User: How does a binder cover exposed hydrophobic side chains when they lie among lysines, arginines and glutamines? That is the problem posed by this mostly helical site on a bacterial DUF86 domain-containing protein. The binder is a nanobody.

Target: MVDKEKIRSKIQFIQANILKLQQLKERPQEEFLRDFRNVEAAKHLLQVSIEAMLDIANHIIARNRWTTPATSADSFKILAEKGFFSPEELETFLKMIRFRNRIVPIYQAIDDKEIYHILQRSLDDFRVFMKRIILQLF

Starting nanobody: QVQLVETGGGLVQPGGSLRLSCTASGFIFNILVMTWYRQAPGKQRELVAVIIAEDNETNYTDSVRGRFTISRDNTKNMVYLQMNSLKPEDTAVYYCNVNFDNSWGQGTQVTVSS

Predicted complex (target, then binder):
Amino acid sequence: MVDKEKIRSKIQFIQANILKLQQLKERPQEEFLRDFRNVEAAKHLLQVSIEAMLDIANHIIARNRWTTPATSADSFKILAEKGFFSPEELETFLKMIRFRNRIVPIYQAIDDKEIYHILQRSLDDFRVFMKRIILQLF
Amino acid sequence: QVQLVETGGGLVQPGGSLRLSCTASGFIFNILVMTWYRQAPGKQRELVAVIIAEDNETNYTDSVRGRFTISRDNTKNMVYLQMNSLKPEDTAVYYCNVNFDNSWGQGTQVTVSS
């Protein structure tokens, strides 16, 4: 049986992060790029929010005793097989994992302008994930 | 920050109907989900119904499915719970919530009794 309170807490964490990301998204690009703190906050908030999505997925998989995922991508693929996500939604979530993998390694640089562009386009993707979890489990 | 006001409760006979309303006010940023909970005396607060703000998709706890309907006014921060075929087991204080926030209103009492 999934721990609904733990999942609810992770959803609240993601939602709080999205509110902060929305404030950063609303800044003009030149203003965003002028202050390294904007870029670093966006990277961190995006990263920890994607990690929270994975935590939710892994918790659901473990509590249902489904096949143990070998990779982060497997976690979302398993949920899609179980009816949580459409094929289009799964593709989006897999792109989010690939983005997280590009910003996590200490030695891999990512262009600050790319962070700004992702910020402009990606916040709804978190909302779709949270919606699917809410509707499936609550 | 978020203020929640629940109304529409009352005393009703088994088989009767009530319509609950909830107004959410204050600073509400990016509404994702609106919910109804209930709490009977001596029990934990439990989820009753959920509605997704973007597309009005809904879900219900099994004990109310087919009898209760959650809805919202898309132009306002309001959510409703239409309760039909009420049973004594539905007796509780009913609370609404936005985005699973920690803020709660005073709730509205529903009592189903002969």

Model: The structures and effects discussed here are all model predictions, untested by experiment. Numbering runs sequentially along each chain, without an antibody scheme.

Initially, the binder's CDR1 residues L32 and V33 touch target I134, as does F100 in CDR3. In CDR2, I52 rests against target K131, I134 and L135, while D55 and E57 form salt bridges with K131. Each mutation is made on the best design so far and compared with it.

User: What does N102Y do in the first round?

Model: It is predicted to be tolerated, without a gain. This CDR3 asparagine only grazes target Q12, and tyrosine merely brushes E5, R8 and Q12. The ring seems to find little to bury against, and the starting design stays.

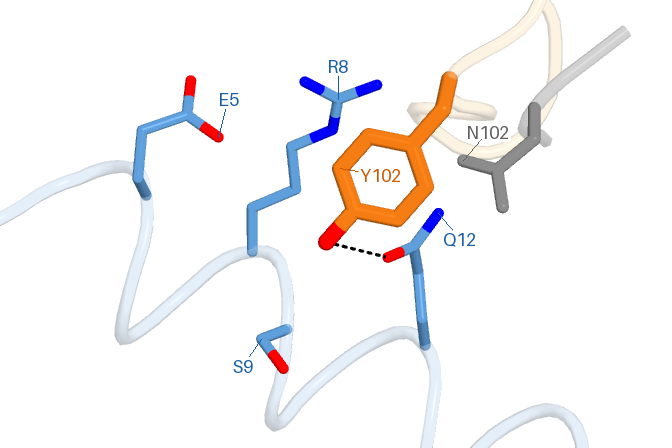
N102Y near target E5, R8, S9 and Q12, with the old side chain gray, the new one orange and target residues blue. Dashes in these pictures mark polar contacts in a single prediction; the discussion ignores those that don't recur across predictions.

User: How about L32F in CDR1?

Model: This variant is expected to be a much weaker binder. Leucine lies against target M130 and I134, whereas phenylalanine leaves the nanobody with no reliable placement. Both are hydrophobic, so the rigid ring's shape may be the difficulty. L32 stays.

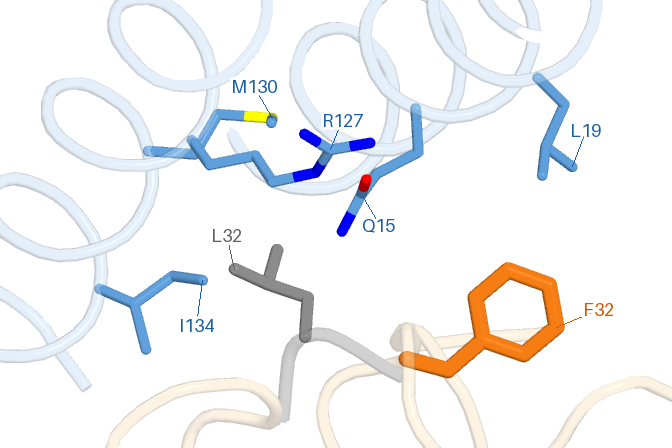
L32F with target Q15, L19, R127, M130 and I134.

User: And F100N?

Model: It is predicted to be very damaging, so F100 is kept. The phenylalanine contacts target R8, I11, Q12 and I134, and its backbone hydrogen-bonds to Q12. With asparagine, no convincing complex emerges. Lost nonpolar cover may contribute, though one substitution cannot show that a ring is required.

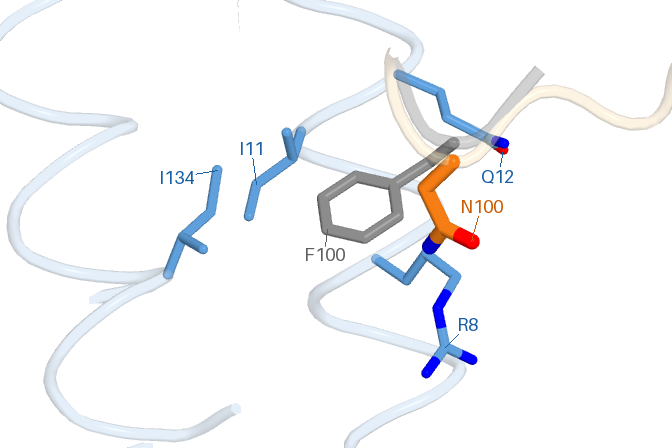
F100N laid onto the earlier pose, with target R8, I11, Q12 and I134.

User: What happens with V33I?

Model: The variant is predicted to bind more weakly and is dropped. Valine touches target I134. Isoleucine adds just one carbon, yet the binding pose becomes uncertain, and the contacts do not explain why.

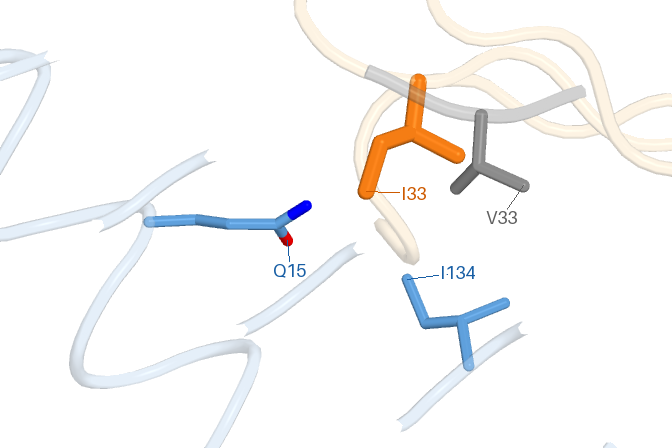
V33I beside target Q15 and I134.

User: What about N30V, also in CDR1?

Model: Predicted binding is about the same. Asparagine touches target L19 and hydrogen-bonds to Q15 through its backbone. Valine rests against both without that bond, and binder F100 picks up target F138. The changes may offset each other, and N30 is retained.

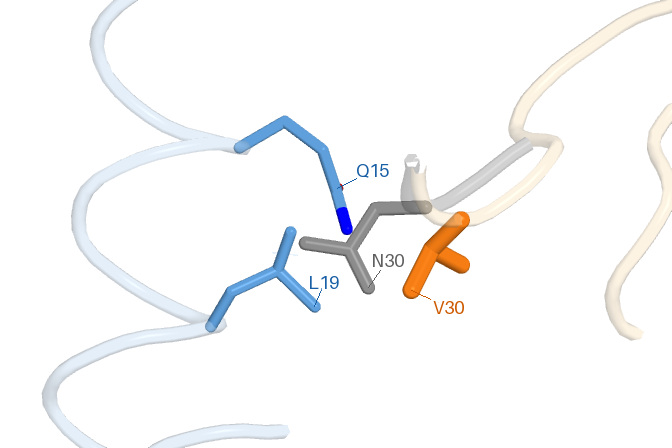
N30V near target Q15 and L19, with the old binder laid onto the new pose.

User: Back at binder position 102, what does N102Q do?

Model: It is predicted to be neutral and is not adopted. The longer amide skims target Q12 just as asparagine does. Together with the tyrosine result, this suggests the position contributes little in this pose.

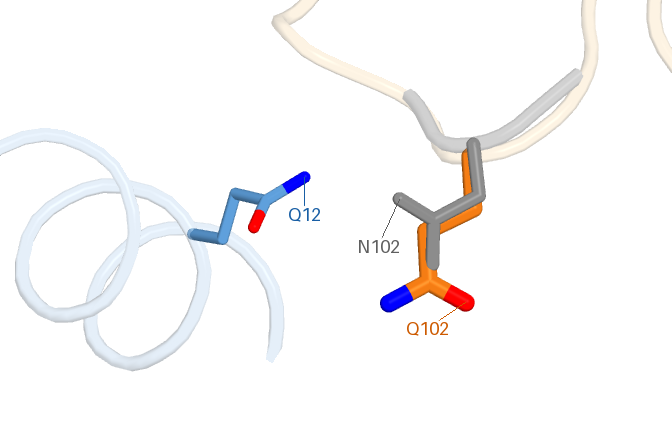
N102Q beside target Q12.

User: How does N59F fare in CDR2?

Model: Much weaker binding is predicted, so N59 stays. Asparagine hydrogen-bonds to the backbone of target L135 and F138, and the variant has no trustworthy pose. Those target residues are hydrophobic, but their backbone is polar, and a phenyl ring cannot replace the amide's bonds.

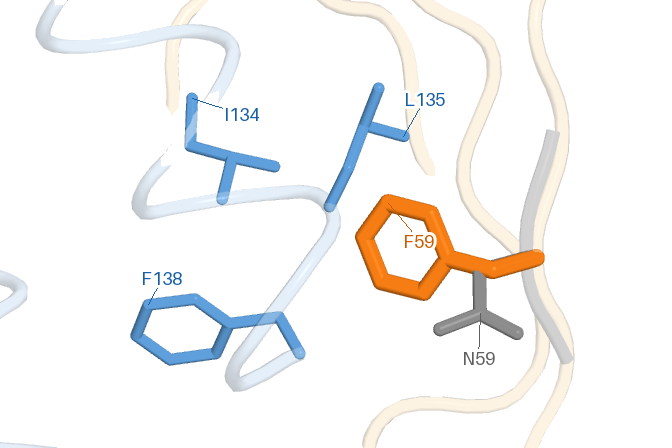
N59F laid onto the earlier pose, with target I134, L135 and F138.

User: What does V33W do?

Model: It is predicted to be advantageous and becomes the best design so far. Where valine reaches only target I134, tryptophan spans I11, M130 and I134. Binder F100 gains a backbone hydrogen bond to target R8, while binder I52 loses touch with I134. The broad, flat indole plausibly joins hydrophobic surfaces that neither valine nor isoleucine can cover together.

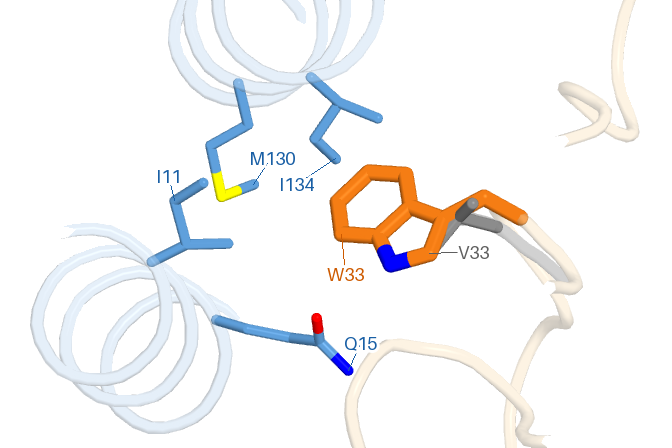
V33W among target I11, Q15, M130 and I134.

User: With W33 in place, what about L32I?

Model: The result is expected to be a weaker binder, so leucine remains. In this design L32 lies against target R127, and isoleucine does too. The contacts therefore do not account for the loss, although branching closer to the backbone might suit the loop less well.

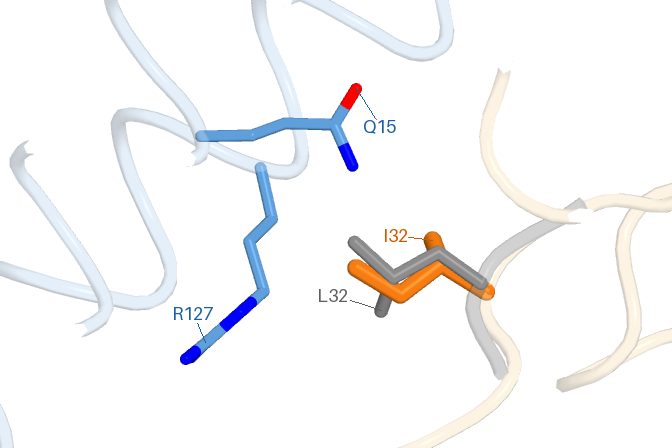
L32I near target Q15 and R127.

User: And L32F on this background?

Model: It is again predicted to be severely damaging and is discarded. Leucine's contact with target R127 gives way to an unsettled pose. Since the ring fares poorly on both backgrounds, and leucine's own isomer also loses ground, shape seems to matter more here than hydrophobicity alone.

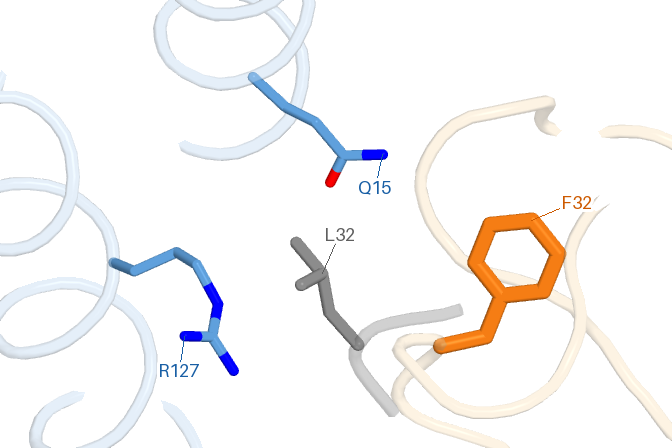
L32F laid onto the earlier pose, with target Q15 and R127.

User: What is the effect of W33M?

Model: The variant is predicted to bind far more weakly, and W33 stays. Tryptophan's cover of target I11, M130 and I134 is replaced by no dependable arrangement. Methionine is long and nonpolar, but probably too narrow and flexible to stand in for the indole.

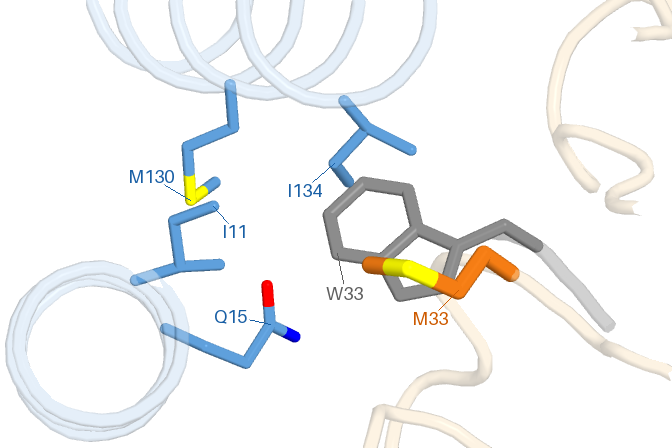
W33M with target I11, Q15, M130 and I134.

User: How about F29S in CDR1?

Model: Tighter binding is predicted, making this the best design so far. Phenylalanine touches target L19, while serine makes no lasting target contact. Meanwhile, binder F100 gains a contact with target L137. Removing the ring may let the nanobody settle better elsewhere, though that is only an inference.

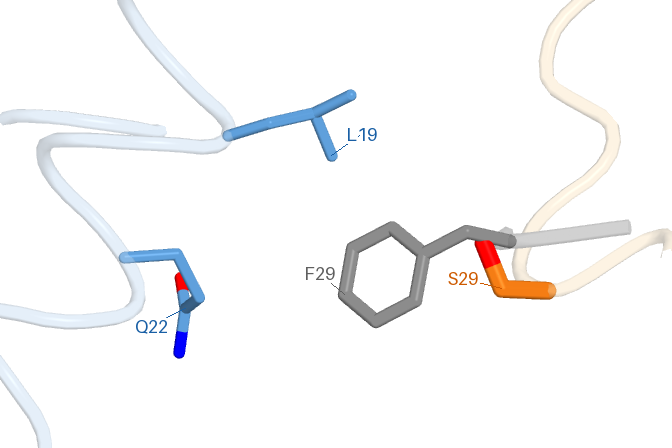
F29S near target L19 and Q22.

User: What does N56G do in CDR2?

Model: It is predicted to be tolerated, with no benefit, and is not carried forward. Neither asparagine nor glycine holds a steady contact with the target, which probably explains the indifference.

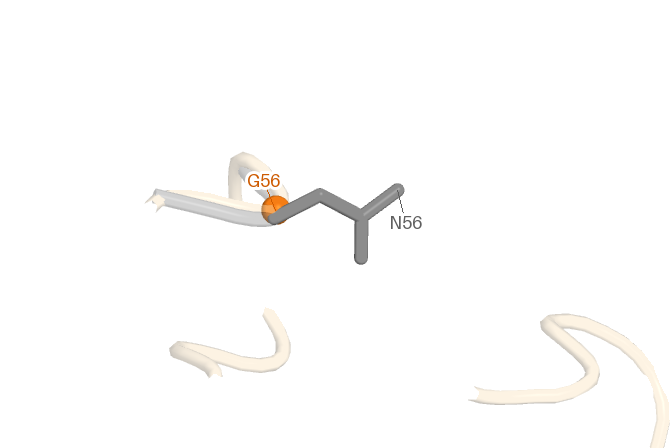
N56G, with no target residue close enough to be drawn.

User: And F100S?

Model: Predicted binding is roughly unchanged, but the pose shifts. Phenylalanine contacts target R8, I11, I134 and L137, with backbone hydrogen bonds to R8 and Q12. Serine touches F138 instead. Binder L32, W33 and I52 gain target Q15, F138 and I134 respectively, while binder W33, V50 and N59 lose M130, I134 and F138.

The ring is thus dispensable here, apparently because the interface rearranges. F100N was made on a different background, so the contrast cannot be assigned to serine versus asparagine. F100 is kept.

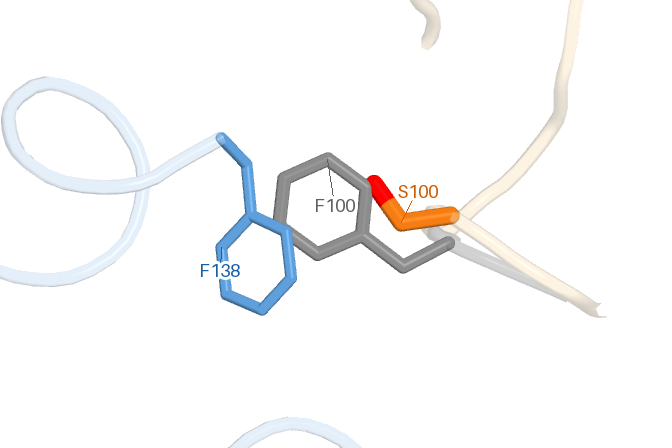
F100S near target F138, with the old binder laid onto the new pose.

User: What happens with I52Q?

Model: It is expected to give a far weaker binder, so I52 stays. Isoleucine nestles against target K131 and L135, whereas the glutamine variant cannot be placed with confidence. Lysine has a hydrocarbon stem beneath its charge, and that stem and the leucine probably favor a compact nonpolar partner.

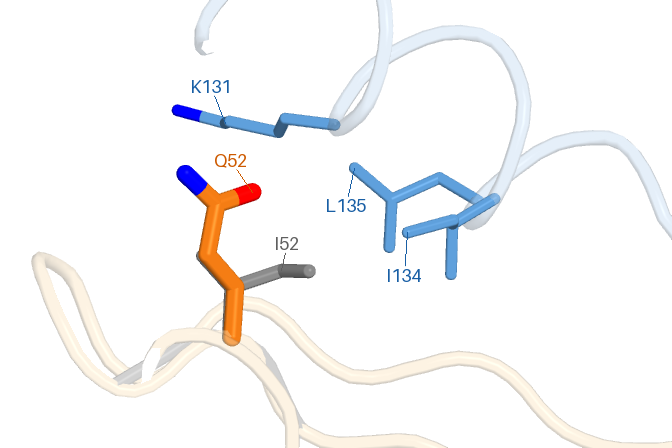
I52Q laid onto the earlier pose, with target K131, I134 and L135.

User: How does D55S fare?

Model: It is predicted to bind more tightly and is now the best design so far. Aspartate forms a salt bridge with target K131, while serine has no steady contact. Binder E57 also loses its bridge to K131. In exchange, binder L32 and W33 both pack against that lysine, and W33 reaches target Q15. Exposed salt bridges often add little because water competes for the charges, so K131 may serve better as a packing surface.

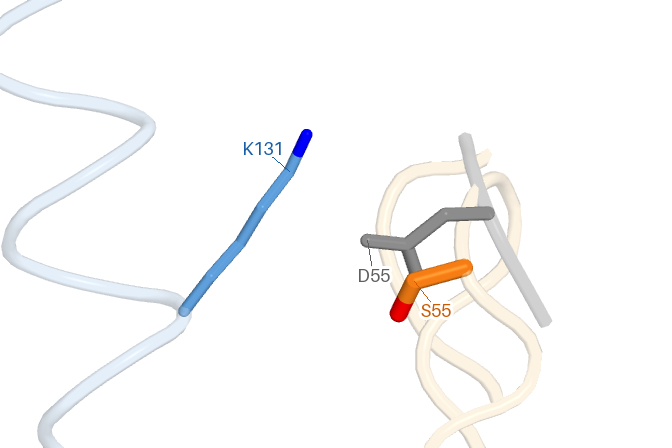
D55S beside target K131.

User: What about N59D?

Model: The mutation is predicted to be highly damaging and is not kept. Asparagine hydrogen-bonds to the backbone of target L135 and touches F138, but aspartate yields no credible pose. It has nearly the same shape, yet carries a charge and cannot donate a hydrogen bond. With phenylalanine also faring badly, the amide's donor group is the likely requirement.

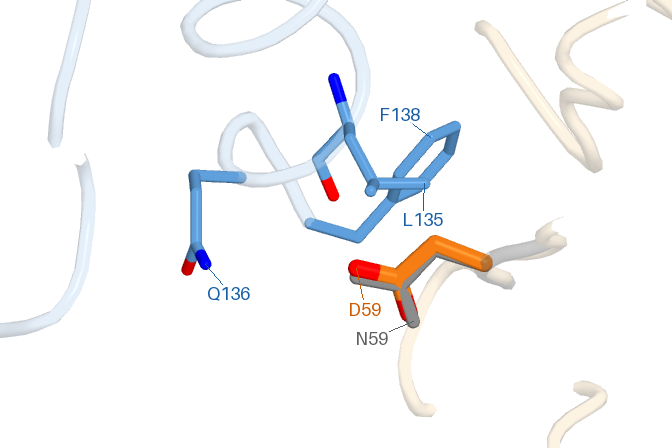
N59D laid onto the earlier pose, with target L135, Q136 and F138.

User: And I52Y?

Model: Far weaker binding is predicted, and isoleucine remains. Its packing against target K131 and L135 gives way to an ill-defined complex. Tyrosine is bulkier and, like glutamine, has a polar tip, so both results fit a preference for a compact aliphatic side chain.

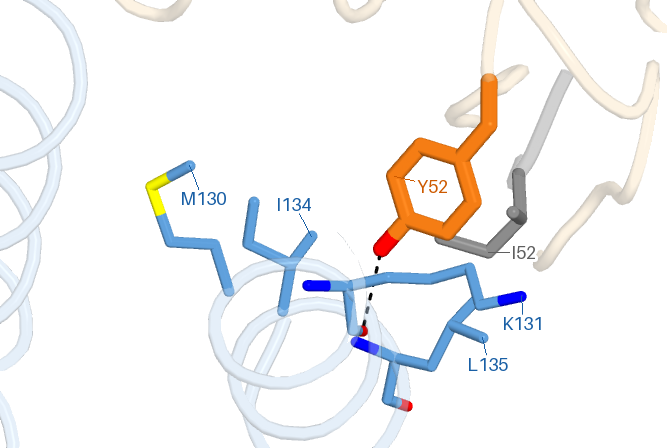
I52Y laid onto the earlier pose, with target M130, K131, I134 and L135.

User: Which design is best overall?

Model: The one combining V33W, F29S and D55S. It is predicted to bind much more tightly than the starting nanobody, although confidence in its interface is only moderate.

Final nanobody: QVQLVETGGGLVQPGGSLRLSCTASGFISNILWMTWYRQAPGKQRELVAVIIAESNETNYTDSVRGRFTISRDNTKNMVYLQMNSLKPEDTAVYYCNVNFDNSWGQGTQVTVSS

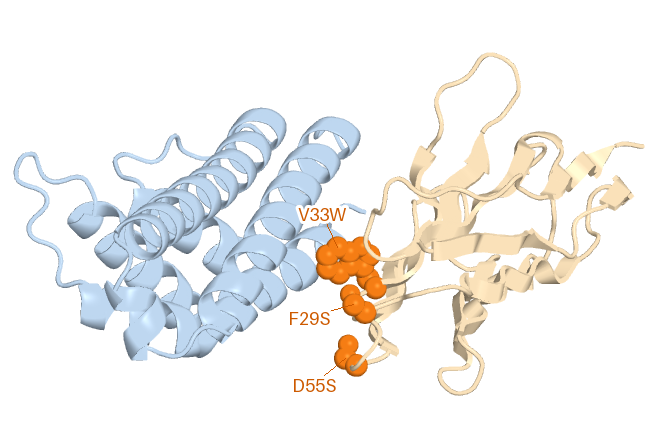
The whole final complex, with the target pale blue, the binder pale orange and side chains that differ from the start as orange spheres.

User: So what does this target want from a binder?

Model: The predictions favor a broad aromatic at binder position 33, where tryptophan covers target I11, Q15, M130, K131 and I134. Around it, they favor leucine at 32 against target R127 and K131, isoleucine at 52 against K131 and L135, and asparagine at 59 to bond with the L135 backbone. Small serines are preferred over the original residues at 29 and 55, despite the direct contacts given up.

Binder F100 covers target R8, I11 and I134, though serine is tolerated there with a shifted pose. Binder L47 and V50 against target F138, and binder E57 paired with target R132, also contribute contacts but were never varied. Binder positions 30, 56 and 102 accept the substitutions tried without gain.

The changes to avoid in the binder are phenylalanine or isoleucine at 32, isoleucine or methionine at 33, glutamine or tyrosine at 52, phenylalanine or aspartate at 59, and, at least on the starting background, asparagine at 100. Overall, the predictions favor well-shaped nonpolar packing and a precisely placed amide over simply adding bulk or negative charge.